The starting design was a 66-residue minibinder modelled against a STAS domain-containing protein from Actinocrinis, of which the sequence used may represent a single domain.

Target sequence: MQPSKSQGACARPVGTEVSEDCDGASVVSRLRIWNSGGNLWHLSGQADLSTEPVLRAAMRSVSAAGGGLVLDCGELSFIDVASLRAIARTACGLGTPVTVNGANETLRRAWSLLDLHAAAPNVEFST

Starting design: MILKVKIIEKDGNNYKAILYDVDKDKIYTLKREIRKNSIRFELYDEDGNLVLAFDEYDDGIKIIEE

All structures and binding effects described here were predicted by computation, and none was measured. The binder's fifth strand lay at the centre of the interface, where Ala53 formed a backbone-to-backbone hydrogen bond with target Val81. Binder Leu52, Phe54 and Ile61 gathered around that same valine, while Leu19 and Val51 rested on target Leu113. From the binder's loops, Asp45 and Asp58 formed salt bridges with target Arg109 and Arg85, respectively. Each mutant was made from, and compared with, the best design so far, termed the incumbent.

The first mutant had threonine in place of Ile61, a sixth-strand residue that lay against target Val81. With threonine there, predicted affinity fell sharply. No reliable binding pose emerged, possibly because a smaller, polar side chain covered the hydrophobic valine poorly.

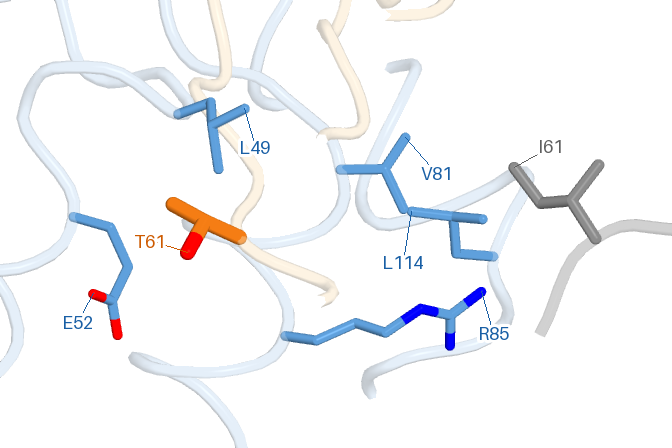
Threonine (orange) in place of Ile61 (gray), overlaid on the incumbent's pose, with target residues including Val81, Arg85 and Leu114 in blue. Only one of the repeated predictions is pictured each time, with dashes for its possible hydrogen bonds; a bond that most other predictions lack is treated as absent in the text.

Isoleucine was tried in place of Arg40, which grazed target Asp48 from the fourth strand. According to the model, this probably lowered affinity a great deal. The binder could not be placed with confidence, suggesting that a positive charge near target Asp48 and Asp80 mattered more than the faint contact implied.

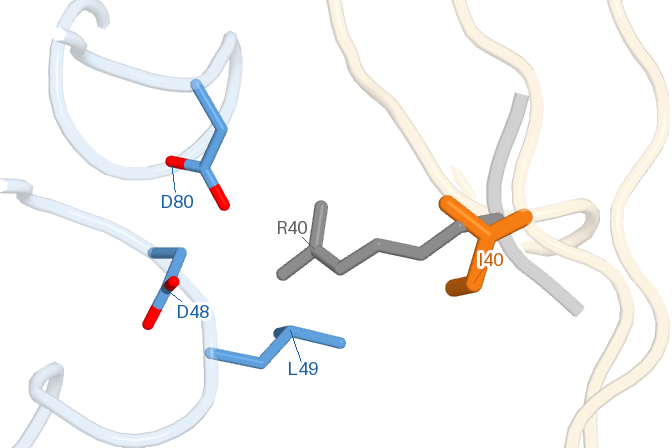
Isoleucine in place of Arg40, with target Asp48, Leu49 and Asp80.

Next came arginine in place of Leu3, a first-strand residue just within reach of target Leu113 and Leu114. The mutation severely compromised predicted affinity and left the pose uncertain. A charge may have been unwelcome beside these leucines, or may have disturbed the binder's own packing.

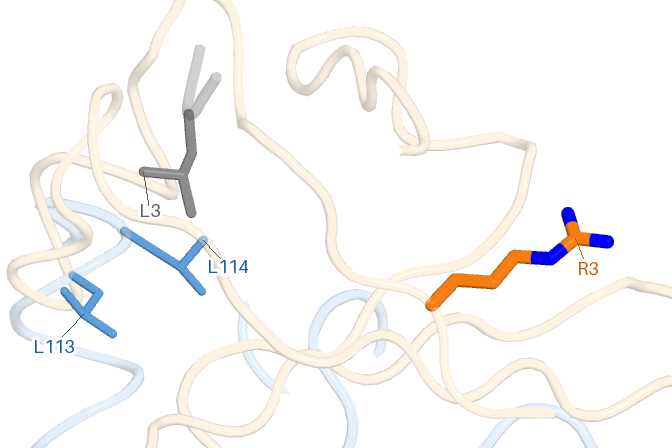
Arginine in place of Leu3, overlaid on the incumbent's pose, with target Leu113 and Leu114.

On the fifth strand, isoleucine was put in place of Phe54, which rested on target Val81. In the model, this appeared to leave the design worse at binding. No dependable pose was found, and the smaller side chain plausibly offered the valine less surface than the ring had.

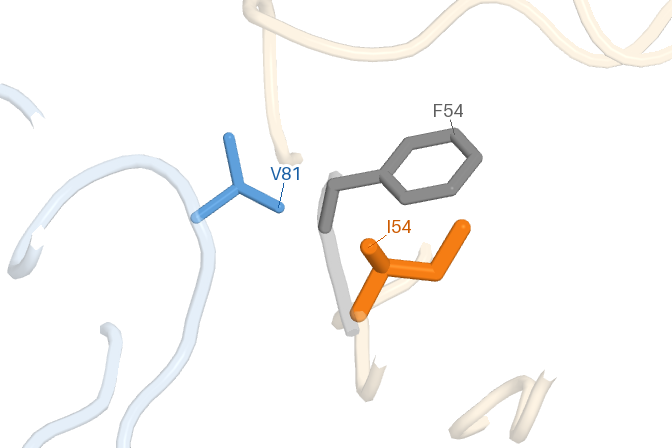
Isoleucine in place of Phe54, with target Val81.

Another mutant carried glycine in place of Val51, which contacted target Leu113 from the same strand. When glycine was introduced, computed affinity fell. The pose became uncertain, perhaps because glycine both removed a hydrophobic contact and loosened the central strand.

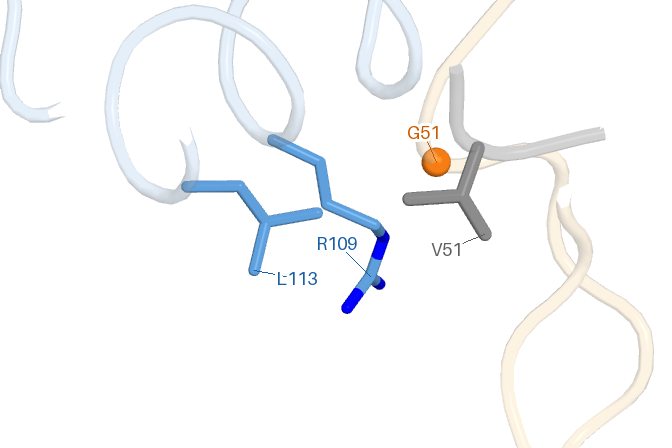
Glycine in place of Val51, with target Arg109 and Leu113.

Tryptophan was then tried in place of Phe54, the ring lying on target Val81. By the model's estimate, it probably raised affinity substantially, and this mutant became the incumbent. Trp54 still lay on the valine, although the hydrogen bond from the backbone of binder Gly60 to target Arg85 was lost. Taken with the isoleucine result, this suggested that a broad aromatic face suited the site.

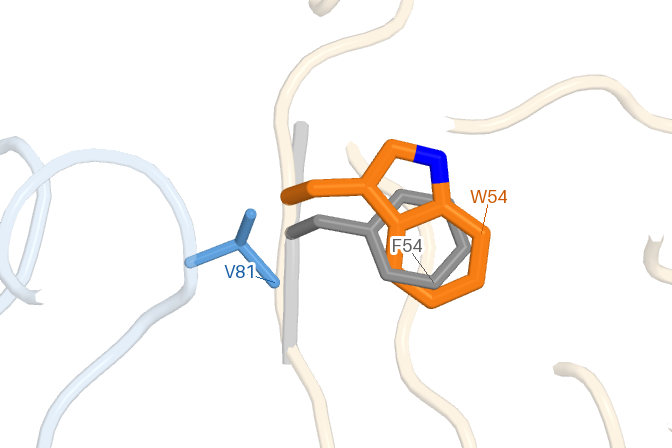
Tryptophan in place of Phe54, with target Val81.

The Trp54 design next received phenylalanine in place of Leu52, which nestled among target Val81, Ala110, Leu113 and Leu114. The mutation was predicted to impair affinity greatly. No trustworthy pose resulted, as might be expected if a rigid ring did not fit this hydrophobic site between helices.

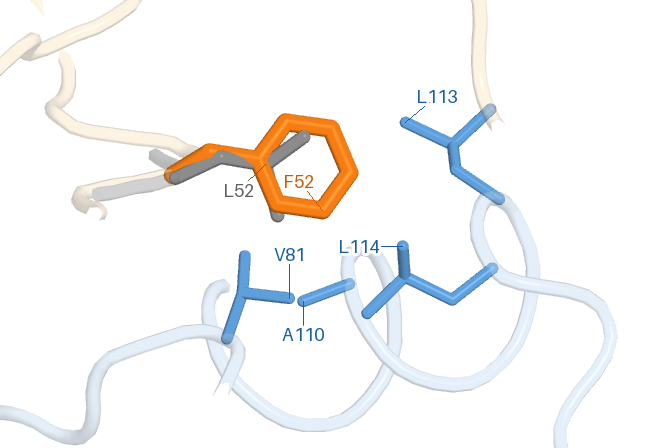
Phenylalanine in place of Leu52, with target Val81, Ala110, Leu113 and Leu114.

Tyrosine was put in place of Glu56, a loop residue with no lasting contact with the target. The modelled design appeared to bind less well. Tyr56 did not engage the target either, but binder Asp55 came close to target Asp80, binder Ile61 lost its contact with target Leu114, and binder Gly60 regained its hydrogen bond to target Arg85. Repulsion between the aspartates and reduced packing may have outweighed the restored bond.

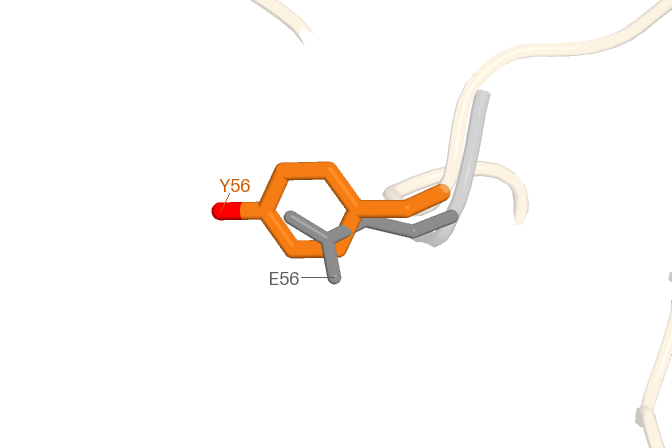
Tyrosine in place of Glu56, with no target residue near enough to be drawn.

A double mutant combined phenylalanine in place of Leu19, which met target Leu113 from the second strand, with proline in place of Val51, which in the incumbent leaned on target Arg109. With both installed, predicted affinity dropped steeply, and the pose was unresolved. Proline lacks a backbone amide hydrogen and could have distorted the fifth strand, but its effect could not be separated from that of Phe19.

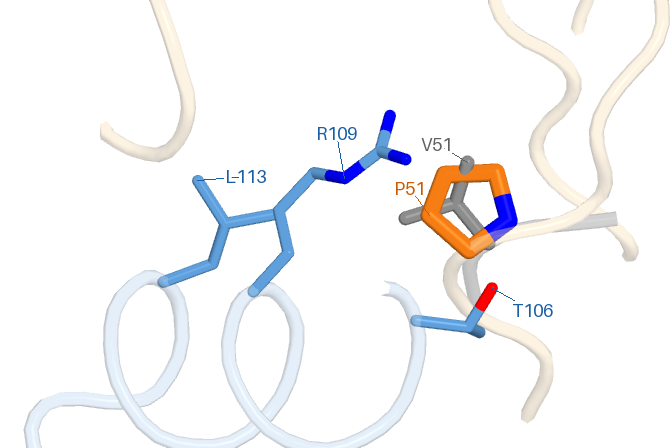
Proline in place of Val51, overlaid on the incumbent's pose, with target Thr106, Arg109 and Leu113.

Valine was tried in place of Asp58, the loop residue paired with target Arg85. The model indicated that this probably lowered affinity by a wide margin. Val58 made no persistent contact, and the binder shifted: its Asp23 and Tyr28 engaged target Arg109 instead of its Asp45, its Met1 moved from target Asp115 to Leu114, and its Ile61 left that leucine. The lost salt bridge to target Arg85 had therefore probably helped to orient the binder.

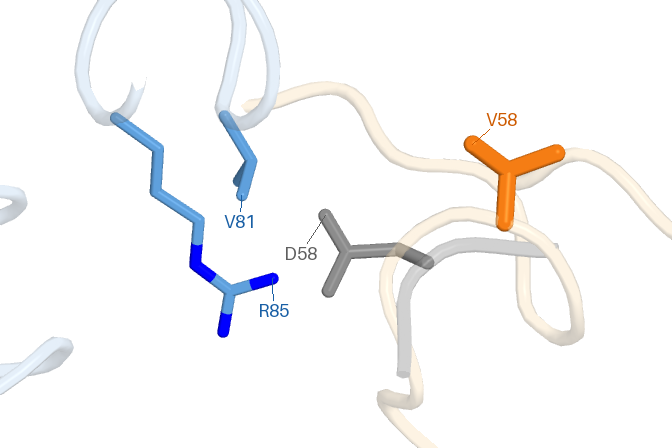
Valine in place of Asp58, with target Val81 and Arg85.

The following mutant had tryptophan in place of Leu19, which lay against target Leu113. The mutation heavily compromised computed affinity, and no convincing pose was obtained. The bulky indole may have been too large for the space beside the target helix.

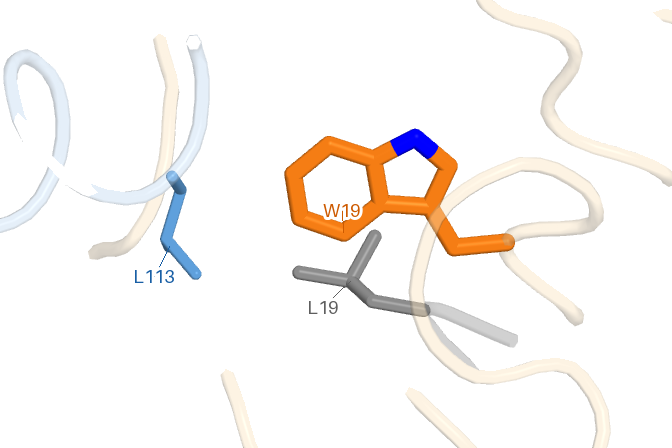
Tryptophan in place of Leu19, with target Leu113.

Alanine in place of Val22, a loop residue that brushed target Leu113, was paired with asparagine in place of Leu52, which contacted target Val81, Ala110, Leu113 and Leu114. In the model, the pair appeared to leave the design far worse at binding, with no settled pose. A polar amide in a hydrophobic site was a likely cause, although neither mutation was tested alone.

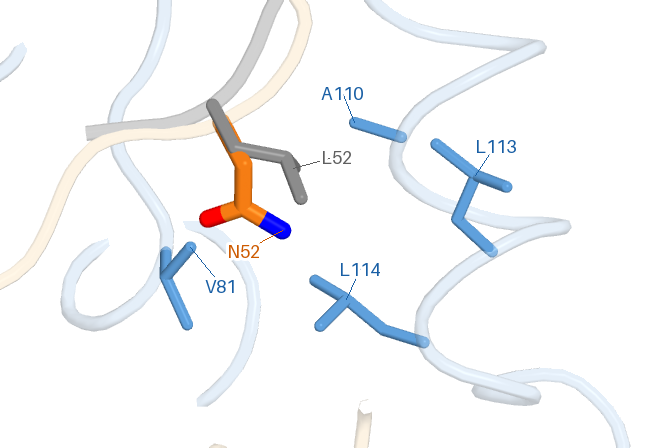
Asparagine in place of Leu52, overlaid on the incumbent's pose, with target Val81, Ala110, Leu113 and Leu114.

Alanine was next put in place of Asp45, the loop residue bridged to target Arg109. With this substitution, predicted affinity roughly held, and the incumbent was retained. Ala45 only skimmed the arginine, and binder Ile61 lost contact with target Leu114. This salt bridge seemed to contribute little, as is common for ion pairs exposed to water.

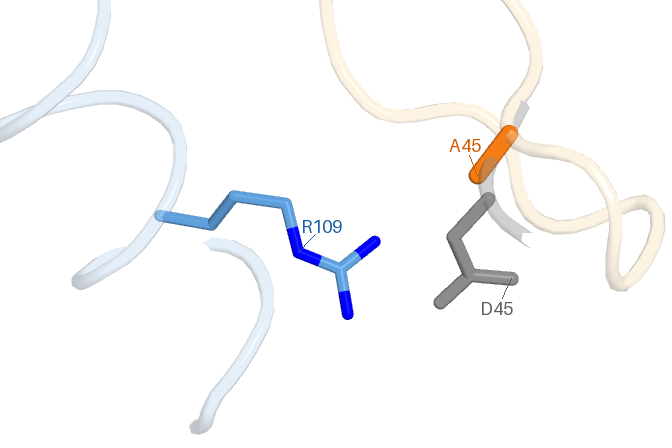
Alanine in place of Asp45, with target Arg109.

Isoleucine in place of Leu19, the neighbour of target Leu113, was combined with methionine in place of Leu52, which occupied the hydrophobic site between the target's helices. According to the model, the combination probably weakened affinity greatly. Met52 kept the same partners as the leucine, but Ile19 had no stable target contact and binder Ile61 parted from target Leu114. Poorer coverage of the target leucines may have been responsible, though neither mutation could be singled out.

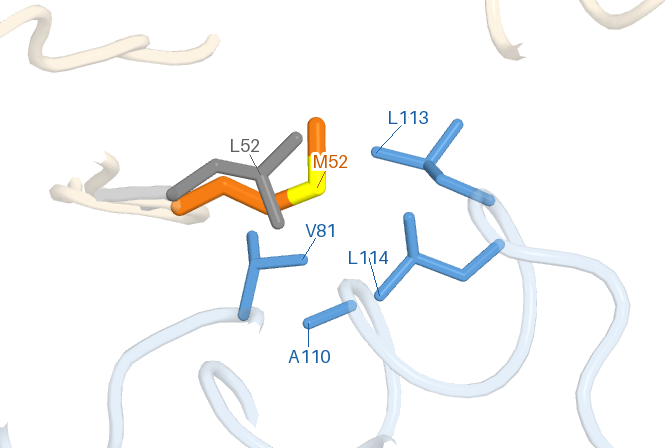
Methionine in place of Leu52, with target Val81, Ala110, Leu113 and Leu114.

Another double mutant had valine in place of Leu52, in that same hydrophobic site, and methionine in place of Asp58, the partner of target Arg85. The mutations were predicted to compromise affinity severely, and the binder's position was left in doubt. The shorter reach of valine, the missing negative charge, or both could have accounted for this.

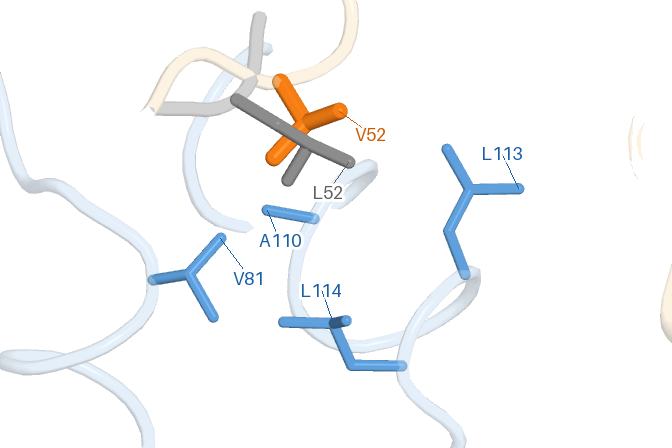
Valine in place of Leu52, with target Val81, Ala110, Leu113 and Leu114.

Histidine was tried in place of Val22, which made only glancing contact with target Leu113. In the model, it appeared to make the design better at binding, and it joined Trp54 in the incumbent. His22 now rested against the leucine, presumably because its ring reached farther from the loop than valine could.

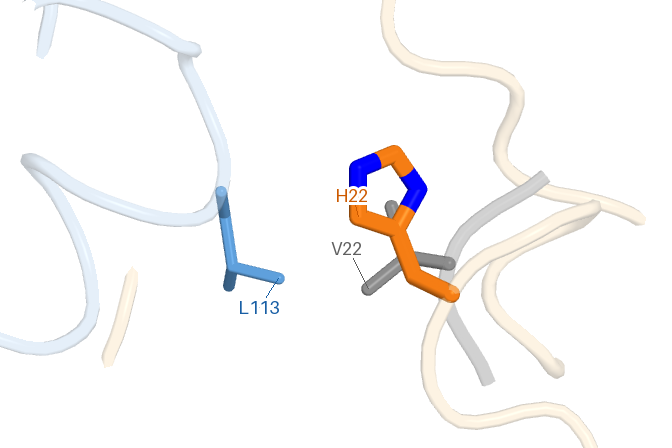
Histidine in place of Val22, with target Leu113.

Glutamate in place of Asn49, a loop residue without a consistent target contact, was combined with leucine in place of Val51, which leaned on target Arg109. When both were introduced, predicted affinity rose, and the mutant became the incumbent. Glu49 remained unengaged, whereas Leu51 spanned target Thr106, Arg109 and Leu113. Wider packing along the helix was a plausible explanation, but a contribution from Glu49 could not be excluded.

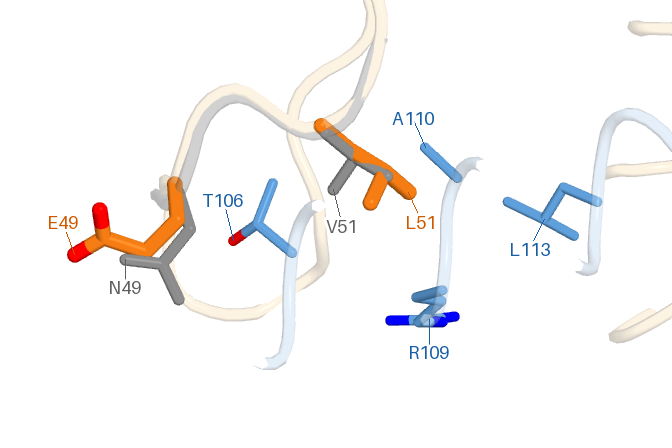
Leucine in place of Val51 and glutamate in place of Asn49, with target Thr106, Arg109, Ala110 and Leu113.

The best design overall thus carried His22, Glu49, Leu51 and Trp54. It was predicted to bind far better than the starting design, and its interface was modelled with confidence.

Final design: MILKVKIIEKDGNNYKAILYDHDKDKIYTLKREIRKNSIRFELYDEDGELLLAWDEYDDGIKIIEE

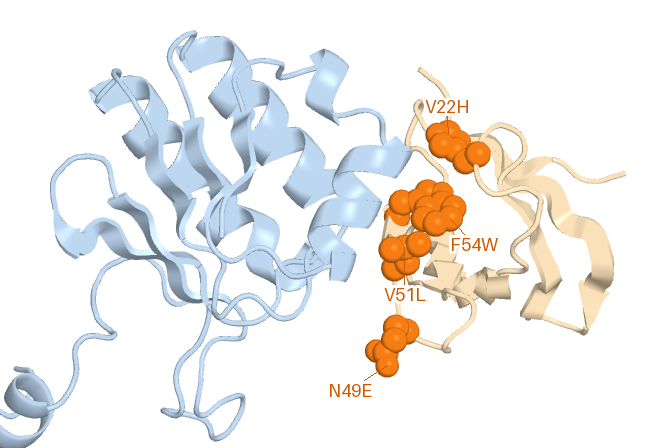
The final complex, with the target in pale blue, the binder in pale orange and the side chains that differ from the start as orange spheres.

Taken together, the predictions favored a binder that covered target Val81, Ala110, Leu113 and Leu114 with closely fitted hydrophobic side chains, around a strand held by the backbone hydrogen bond of binder Ala53. On the binder, the preferred residues were a large aromatic at position 54, leucines at 19 and 52, isoleucine at 61 and histidine at 22, along with leucine at 51, which was tested only together with Glu49. Among the binder's charges, the predictions favored keeping Asp58 opposite target Arg85 and keeping Arg40, which formed a salt bridge with target Asp80 in the final design, whereas binder Asp45 was dispensable. They disfavored arginine at binder position 3, threonine at 61, glycine at 51, tyrosine at 56 and aromatic bulk at 19 or 52, suggesting that this target rewarded larger side chains only where there was room for them to pack.